A tyrosine on one of the target's helices offers an antibody both an aromatic ring to lean on and a hydroxyl group for hydrogen bonding. Around it lie leucines, a phenylalanine, alanines and several charged side chains. The target is listed as twitching motility protein PilT from Verrucomicrobiota, and the sequence used may be just one domain of it.

Target sequence: MRLVIDTNILVSALRSSQGASRAVLNLLYENPQGFTPVLSVPLYHEYQDVLCRPGMVPIPRKDIMAFCRAFAAMSVHQPIYFLWRPQLPDPKDEMALELAVAAGADYIITHNISDFPITSHFGVTALTPGKFLSQIHIKTP

The starting binder is an antibody Fv: VH: EVQLQQSGAELVKPGASVKLSCTASGFENSNGEWHWVKQRPEQGLEWIGRILAVADLKKYDPKFQGKATITADTSSNTAYLQLSSLTSEDTAVYYCARDYNLEYWGQGTTLTVSS VL: DIVLTQSQKFMSTSVGDRVSVTCKASQNVGNKLAWYQQKPGQSPKALIYSASTRHSGVPDRFTGSGSGTDFTLTISNVQSEDLAEYFCQQHYTGSYTFGGGTKLEIK

The predicted pose of the binder on its target:
Amino acid sequence: MRLVIDTNILVSALRSSQGASRAVLNLLYENPQGFTPVLSVPLYHEYQDVLCRPGMVPIPRKDIMAFCRAFAAMSVHQPIYFLWRPQLPDPKDEMALELAVAAGADYIITHNISDFPITSHFGVTALTPGKFLSQIHIKTP
Amino acid sequence: EVQLQQSGAELVKPGASVKLSCTASGFENSNGEWHWVKQRPEQGLEWIGRILAVADLKKYDPKFQGKATITADTSSNTAYLQLSSLTSEDTAVYYCARDYNLEYWGQGTTLTVSS
Amino acid sequence: DIVLTQSQKFMSTSVGDRVSVTCKASQNVGNKLAWYQQKPGQSPKALIYSASTRHSGVPDRFTGSGSGTDFTLTISNVQSEDLAEYFCQQHYTGSYTFGGGTKLEIK
Repeated sequence: MRLVIDTNILVSALRSSQGASRAVLNLLYENPQGFTPVLSVPLYHEYQDVLCRPGMVPIPRKDIMAFCRAFAAMSVHQPIYFLWRPQLPDPKDEMALELAVAAGADYIITHNISDFPITSHFGVTALTPGKFLSQIHIKTP
Repeated sequence: EVQLQQSGAELVKPGASVKLSCTASGFENSNGEWHWVKQRPEQGLEWIGRILAVADLKKYDPKFQGKATITADTSSNTAYLQLSSLTSEDTAVYYCARDYNLEYWGQGTTLTVSS
Repeated sequence: DIVLTQSQKFMSTSVGDRVSVTCKASQNVGNKLAWYQQKPGQSPKALIYSASTRHSGVPDRFTGSGSGTDFTLTISNVQSEDLAEYFCQQHYTGSYTFGGGTKLEIK
């Protein structure tokens, strides 16, 4: 399955060695065959911009940049054509939805499901990391 | 300028454990990901696993689960491969590599497991 | 696991020739395929990443092509120093895997 990882998931996963966001990051790293992150150039730049903000995560800038390169390496890269008409209240969320539609992603993993009110219209489901992990455990005998 | 320097050859007895090391220098635009690879003449190259030390993320090939333990020390820019319960099947050359596409390789460490 | 098959274990060629080493993946790996050269007694040296992009310092005579499941490393104007074993490697998802290798002999 293909996943768009919202930036706030990476923030939470890098702030704490515990919790659902961290568990999702571990899952992607351990089994990218089953759970493949998709990435666009705009989303990659947002990852770098947000994670490098002072105080955002307890990791030096050099190591954040290394992490972003590692995340990109395990991701499927999707070209984005900028003909997307705005569908969402927040312009930053548009790039995640646009990517999900273009890449045929199954899920957008985010802390803020309410930011994605129309994802079902595009065949995409927005889930919190906890809800996503619960669904995966139900499907894994 | 970029270098991966591995620890020296090891001769060990069956049932023992061994810890191999790999020290990196000259890396600037890498993802900081370490890989370990086993090579035997008739088995080719076998990927053991990887570690992203900055986020403490690990992945092992299922064949090496329980056999191999990969760790890293960011302060010394060194990665380690520990192999436990050694058998003759573990006799091989072991390489460390960096980055996600295995761009840089160490010189290899020969491990011989012999009674 | 994604299995990479290099159907030719040995190839023989002459200086100045063009040779193609093939690699077939058991499933679609996109462009997440790399090529390595290993000379006798040496560690592997990276040649190609992302299926077709040469690493810095790799001569232009080495060309990677293909995507998805079928990949080719082409060596044009073969030189005597190209005597080596050539491996493909995928890093698309899961465990990284290597092809069985193709030994190139220069006559």

Every structure and every change in binding described here comes from prediction, not measurement. Residues are numbered sequentially along each chain, not by an antibody numbering scheme. Each trial makes one substitution in the current lead, the best design so far, and is judged against it.

The tyrosine is target Y29. At the start, heavy-chain E33, R50, L52, L57 and K59 gather around it, while heavy-chain V54 and Y100 reach toward the target stretch from I59 to A73. The light chain meets target Q33 and A73.

What happens with E to R at position 33, in the first heavy-chain binding loop, CDR-H1? The variant is far less likely to bind, by the model. The glutamate hydrogen-bonds to target Y29, whereas with arginine the complex cannot be placed reliably. A carboxylate accepts a hydrogen bond well from a tyrosine hydroxyl, and the longer, positively charged arginine presumably cannot fill that role. The substitution is dropped.

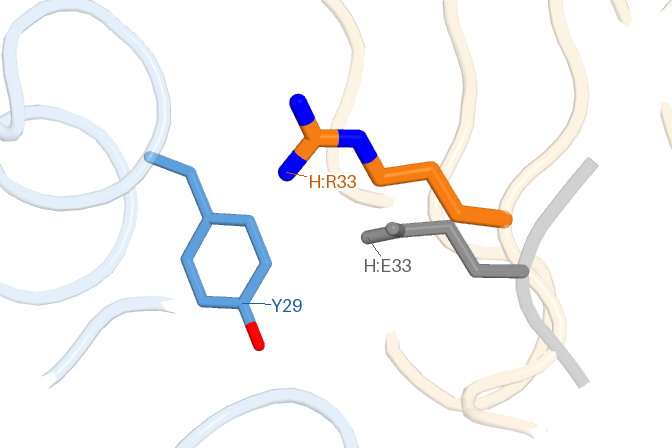
Heavy-chain E to R at position 33 beside target Y29, with the old side chain in gray, the new one in orange and the target in blue. The close-ups each come from a single predicted structure, whose polar contacts are dashed; the text follows the consensus of the predictions, so the two can differ.

How does L to V at heavy-chain position 52, in CDR-H2, fare? By the model, binding becomes far less likely. The leucine lies against target Y29, F67 and A70, and its backbone hydrogen-bonds to Y29. No trustworthy arrangement emerges for the valine variant. Valine is also hydrophobic, but it is shorter and branches next to the backbone, so it may fail to span this patch. Leucine stays.

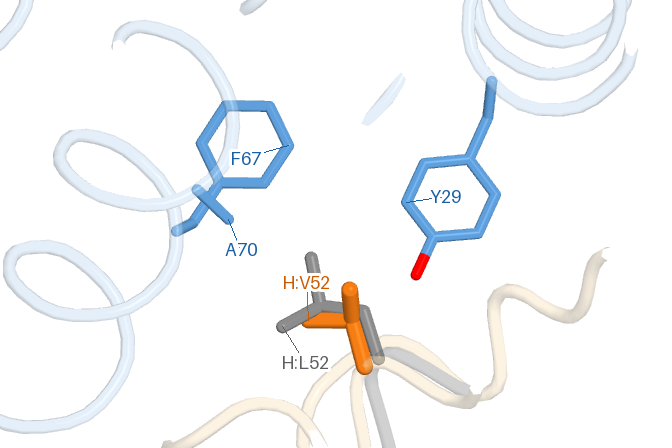
Heavy-chain L to V at position 52, laid onto the earlier design's pose, with target Y29, F67 and A70.

What about V to P at heavy-chain position 54, in the same loop? This design is more likely to bind, by the model, and becomes the current lead. Valine touches target I59, D63 and F67, while proline rests on D63 and A66. Nearby, the backbone of heavy-chain D56 gains a hydrogen bond to target R22. Some packing is lost too: heavy-chain L52 on target F67, K59 on Y29, and Y100 on A73. The loop seems to settle differently, and the new hydrogen bond may outweigh those losses.

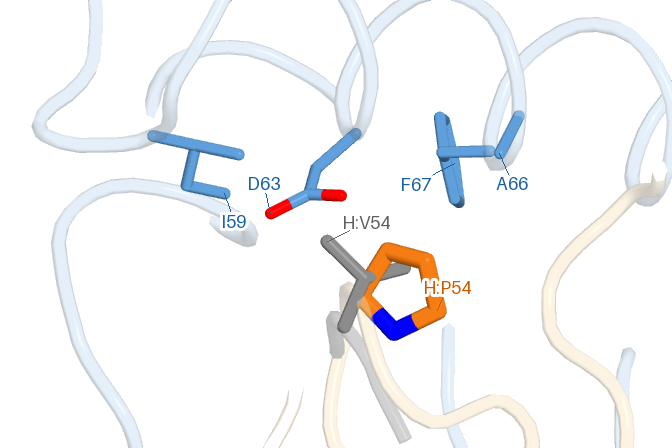
Heavy-chain V to P at position 54, with target I59, D63, A66 and F67.

What follows from R to H at heavy-chain position 50, also in CDR-H2? The model finds the variant less likely to bind, so arginine is kept. Both side chains lie against target Y29 and hydrogen-bond to it, but the arginine's bond goes to the backbone, and that particular bond is gone with histidine. Arginine's long reach and positive charge may suit a backbone carbonyl better than a short ring does.

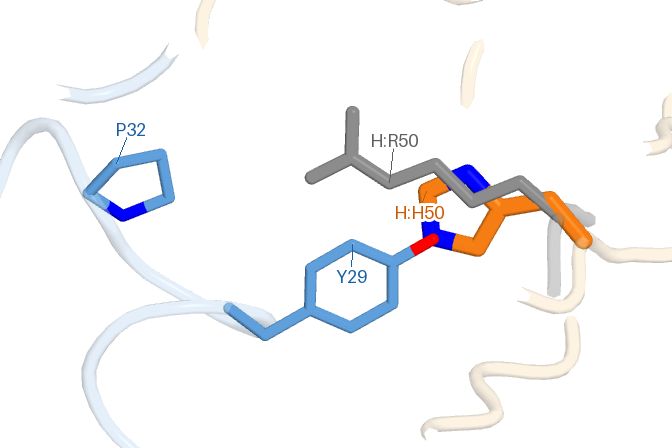
Heavy-chain R to H at position 50, with target Y29 and P32.

What does T to G at light-chain position 93, in CDR-L3, do? It makes binding more likely, by the model, and is carried forward. The threonine contacts target Q33 in the starting design, but in the lead entering this trial it has no consistent partner. Glycine only grazes target E30, P32 and Q33. Such faint contacts do not explain the gain, though a smaller residue may sit more easily beside this target loop.

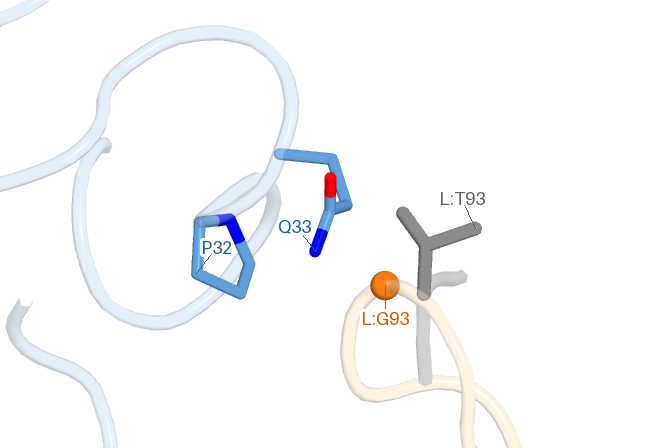
Light-chain T to G at position 93, with target P32 and Q33.

Where does N to T at heavy-chain position 31, in CDR-H1, take the design? The result is more likely to bind, by the model, and takes over as the current lead. Asparagine and threonine both nestle against target R69 and A70, and heavy-chain L52 now regains its contact with target F67. Threonine's methyl group may suit the alanine and the nonpolar part of the arginine, perhaps helping the neighbouring loop seat itself.

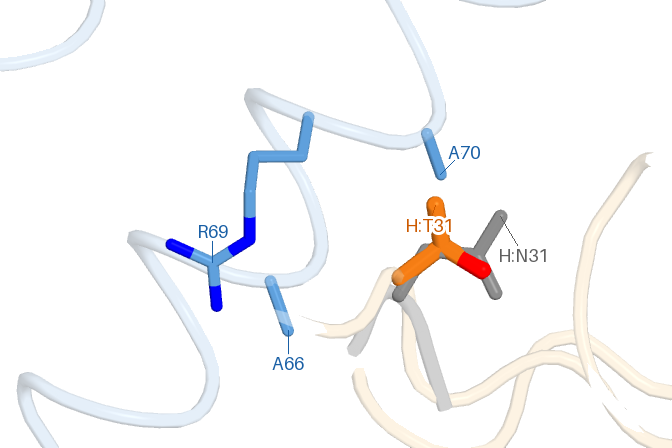
Heavy-chain N to T at position 31, with target A66, R69 and A70.

How does the interface respond to L to I at heavy-chain position 57, in CDR-H2? Binding is less likely, by the model, and leucine remains. Leucine covers target L25, N26 and Y29, while isoleucine keeps L25 and Y29 but misses N26. The hydrogen bond from heavy-chain E33 to target Y29 also disappears, as does the packing of heavy-chain K59 on target E30. The two side chains contain the same atoms, so the position of the branch appears to matter here.

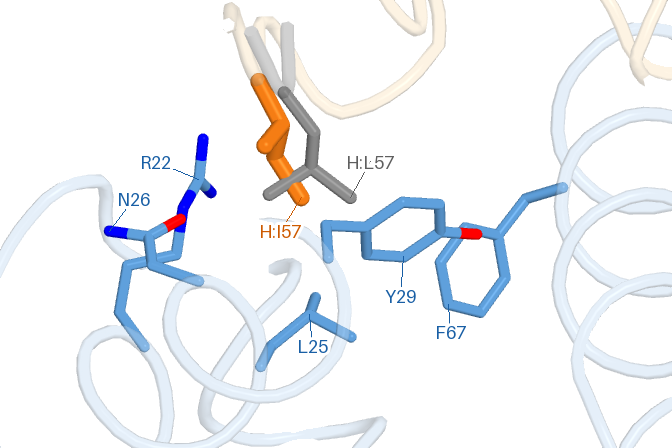
Heavy-chain L to I at position 57, with target R22, L25, N26, Y29 and F67.

What comes of Y to R at heavy-chain position 100, in CDR-H3? By the model, the design is about as likely to bind as before, and the current lead stands. The tyrosine, by now back against target A73, gives way to an arginine that merely brushes target Y29, A70, A73 and M74. The contact with A73 probably contributes little, and these uncharged neighbours offer arginine no salt bridge.

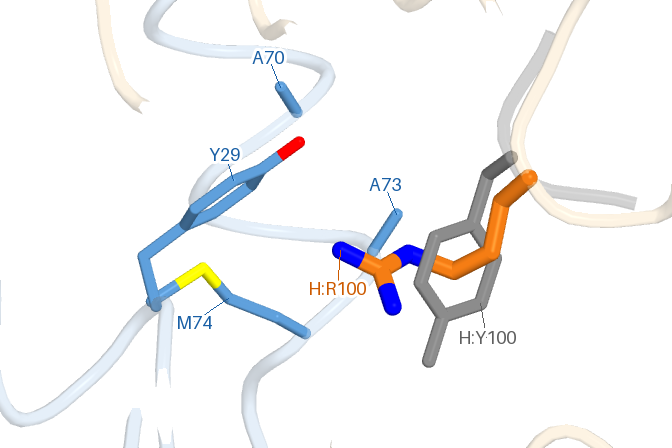
Heavy-chain Y to R at position 100, with target Y29, A70, A73 and M74.

And N to L at heavy-chain position 29, in CDR-H1? The model rates this variant less likely to bind, and it is set aside. The asparagine rests against target R69 and hydrogen-bonds to it through its own backbone, whereas leucine hardly reaches R69. Leucine has the same backbone atoms, so the loss suggests that asparagine helps hold the loop in a shape that presents them to the target.

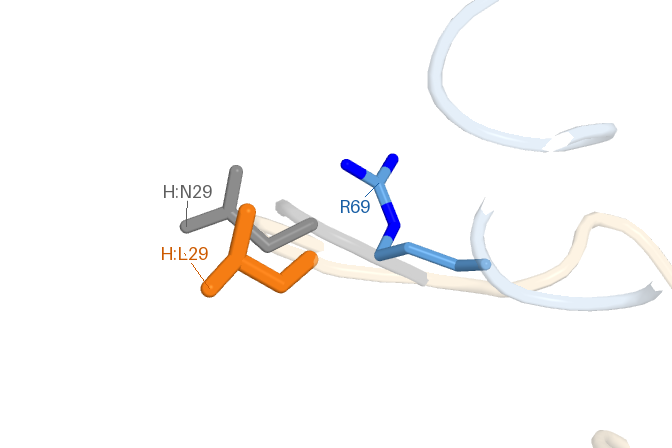
Heavy-chain N to L at position 29, with target R69.

What is the effect of G to D at heavy-chain position 32, in the same loop? The likelihood of binding is essentially unchanged, by the model, so glycine stays. Glycine only skims target A66. Aspartate packs against it, but also brings a negative charge close to target D63. Meanwhile heavy-chain P54 gains contact with target F67, and heavy-chain Y100 loses target A73. The added packing and the charge repulsion may roughly cancel.

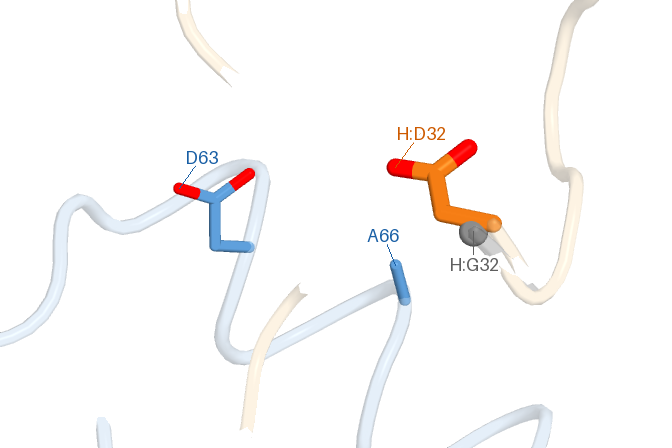
Heavy-chain G to D at position 32, with target D63 and A66.

How does P to M at heavy-chain position 54 compare? The two designs are about equally likely to bind, by the model, and proline is retained. In the current lead, proline rests only on target D63, while the longer methionine reaches D63, A66 and F67. However, heavy-chain L52 loses its backbone hydrogen bond to target Y29, and heavy-chain T74, in the framework, loses contact with target D63. Wider packing seems to be offset by these losses. Since flexible methionine does as well, proline's rigidity is apparently not essential.

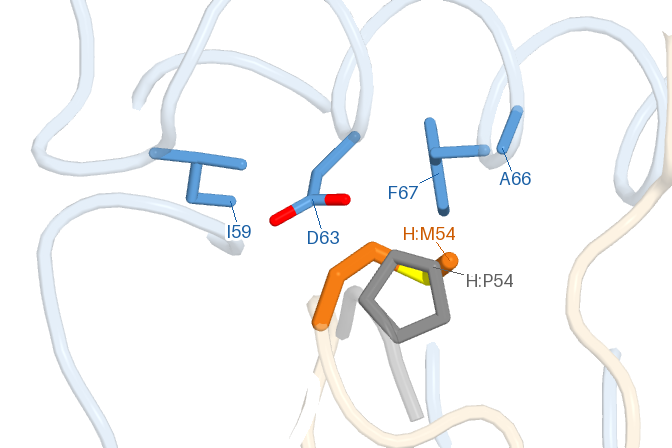
Heavy-chain P to M at position 54, with target I59, D63, A66 and F67.

What does the model make of L to G at heavy-chain position 57? It judges the variant far less likely to bind, and leucine is kept. The side chain that covers target L25, N26 and Y29 is gone, and the prediction no longer settles on a dependable complex. Glycine probably leaves a gap and loosens the loop. Together with the isoleucine trial, this suggests that both bulk and shape count at this position.

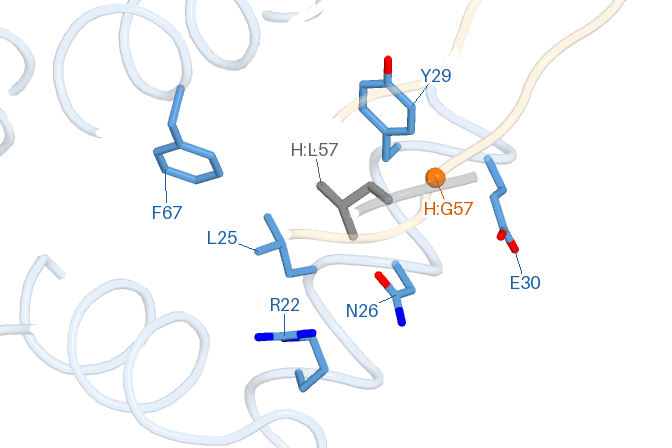
Heavy-chain L to G at position 57, with target R22, L25, N26, Y29, E30 and F67.

What happens with G to A at light-chain position 93? By the model, binding is neither more nor less likely, and glycine remains. Both residues sit at the fringe of target E30, N31, P32 and Q33. There is apparently room for a methyl group, so the earlier gain over threonine may reflect small size rather than anything unique to glycine.

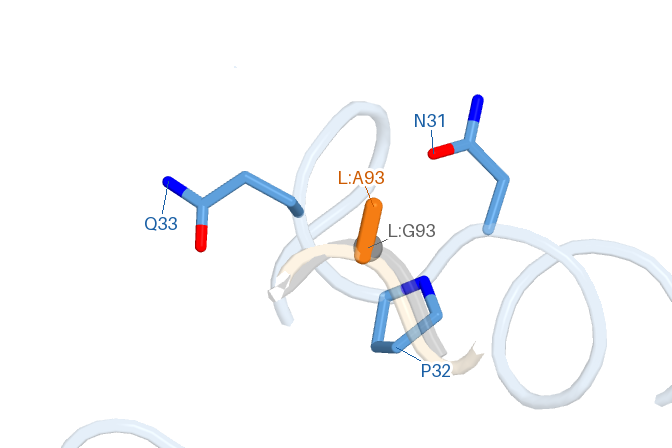
Light-chain G to A at position 93, with target N31, P32 and Q33.

And how does Y to F at heavy-chain position 100 turn out? The variant is roughly as likely to bind as the current lead, by the model, and is not adopted. Tyrosine leans on target A73, while phenylalanine, which lacks the hydroxyl, keeps no lasting contact with the target. As with arginine, giving up this packing seems to cost little.

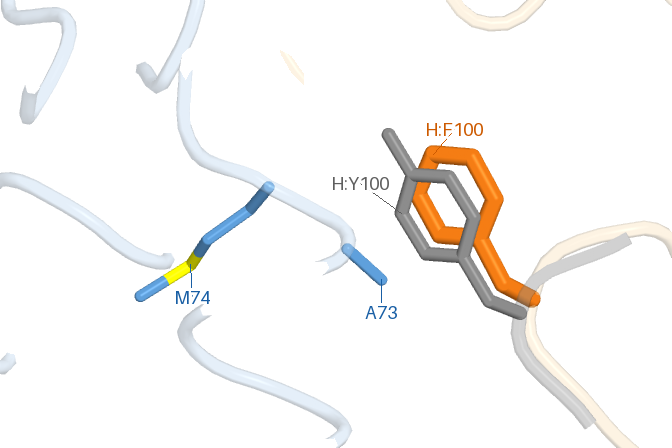
Heavy-chain Y to F at position 100, with target A73 and M74.

The best design overall carries heavy-chain V to P at position 54, heavy-chain N to T at position 31 and light-chain T to G at position 93. By the model, it is far more likely to bind than the starting design, and its interface is predicted with confidence.

Final sequences: VH: EVQLQQSGAELVKPGASVKLSCTASGFENSTGEWHWVKQRPEQGLEWIGRILAPADLKKYDPKFQGKATITADTSSNTAYLQLSSLTSEDTAVYYCARDYNLEYWGQGTTLTVSS VL: DIVLTQSQKFMSTSVGDRVSVTCKASQNVGNKLAWYQQKPGQSPKALIYSASTRHSGVPDRFTGSGSGTDFTLTISNVQSEDLAEYFCQQHYGGSYTFGGGTKLEIK

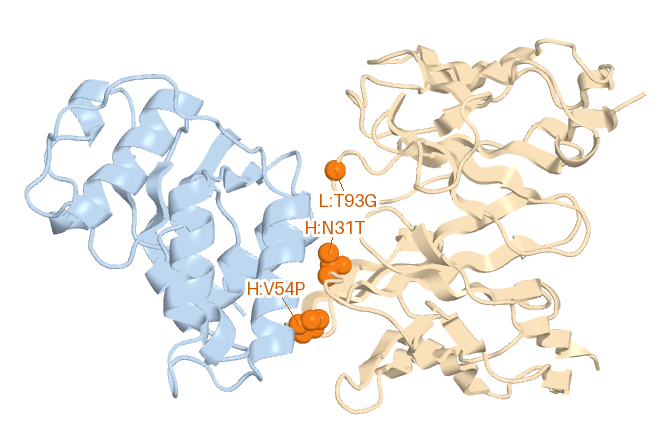
The whole final complex, with the target in pale blue, the binder in pale orange and the side chains that differ from the start as orange spheres.

What, then, does this target want from a binder? The predictions favor a close fit around target Y29, supplied by the heavy chain: glutamate at 33 to hydrogen-bond to it, arginine at 50 to reach its backbone, and leucines at 52 and 57 to cover it and the neighbouring L25, N26, F67 and A70. Beside target R69 and A70, they favor asparagine at heavy-chain 29 and threonine at heavy-chain 31. Proline or methionine suits heavy-chain 54, near target D63, and glycine or alanine suits light-chain 93. Heavy-chain 100 accepts tyrosine, arginine or phenylalanine about equally, and aspartate at heavy-chain 32 brings no net gain. The changes to avoid, by the model, are reversing the charge at heavy-chain 33, shortening the arginine at 50, shrinking or reshaping the leucines at 52 and 57, and putting leucine in place of the asparagine at 29.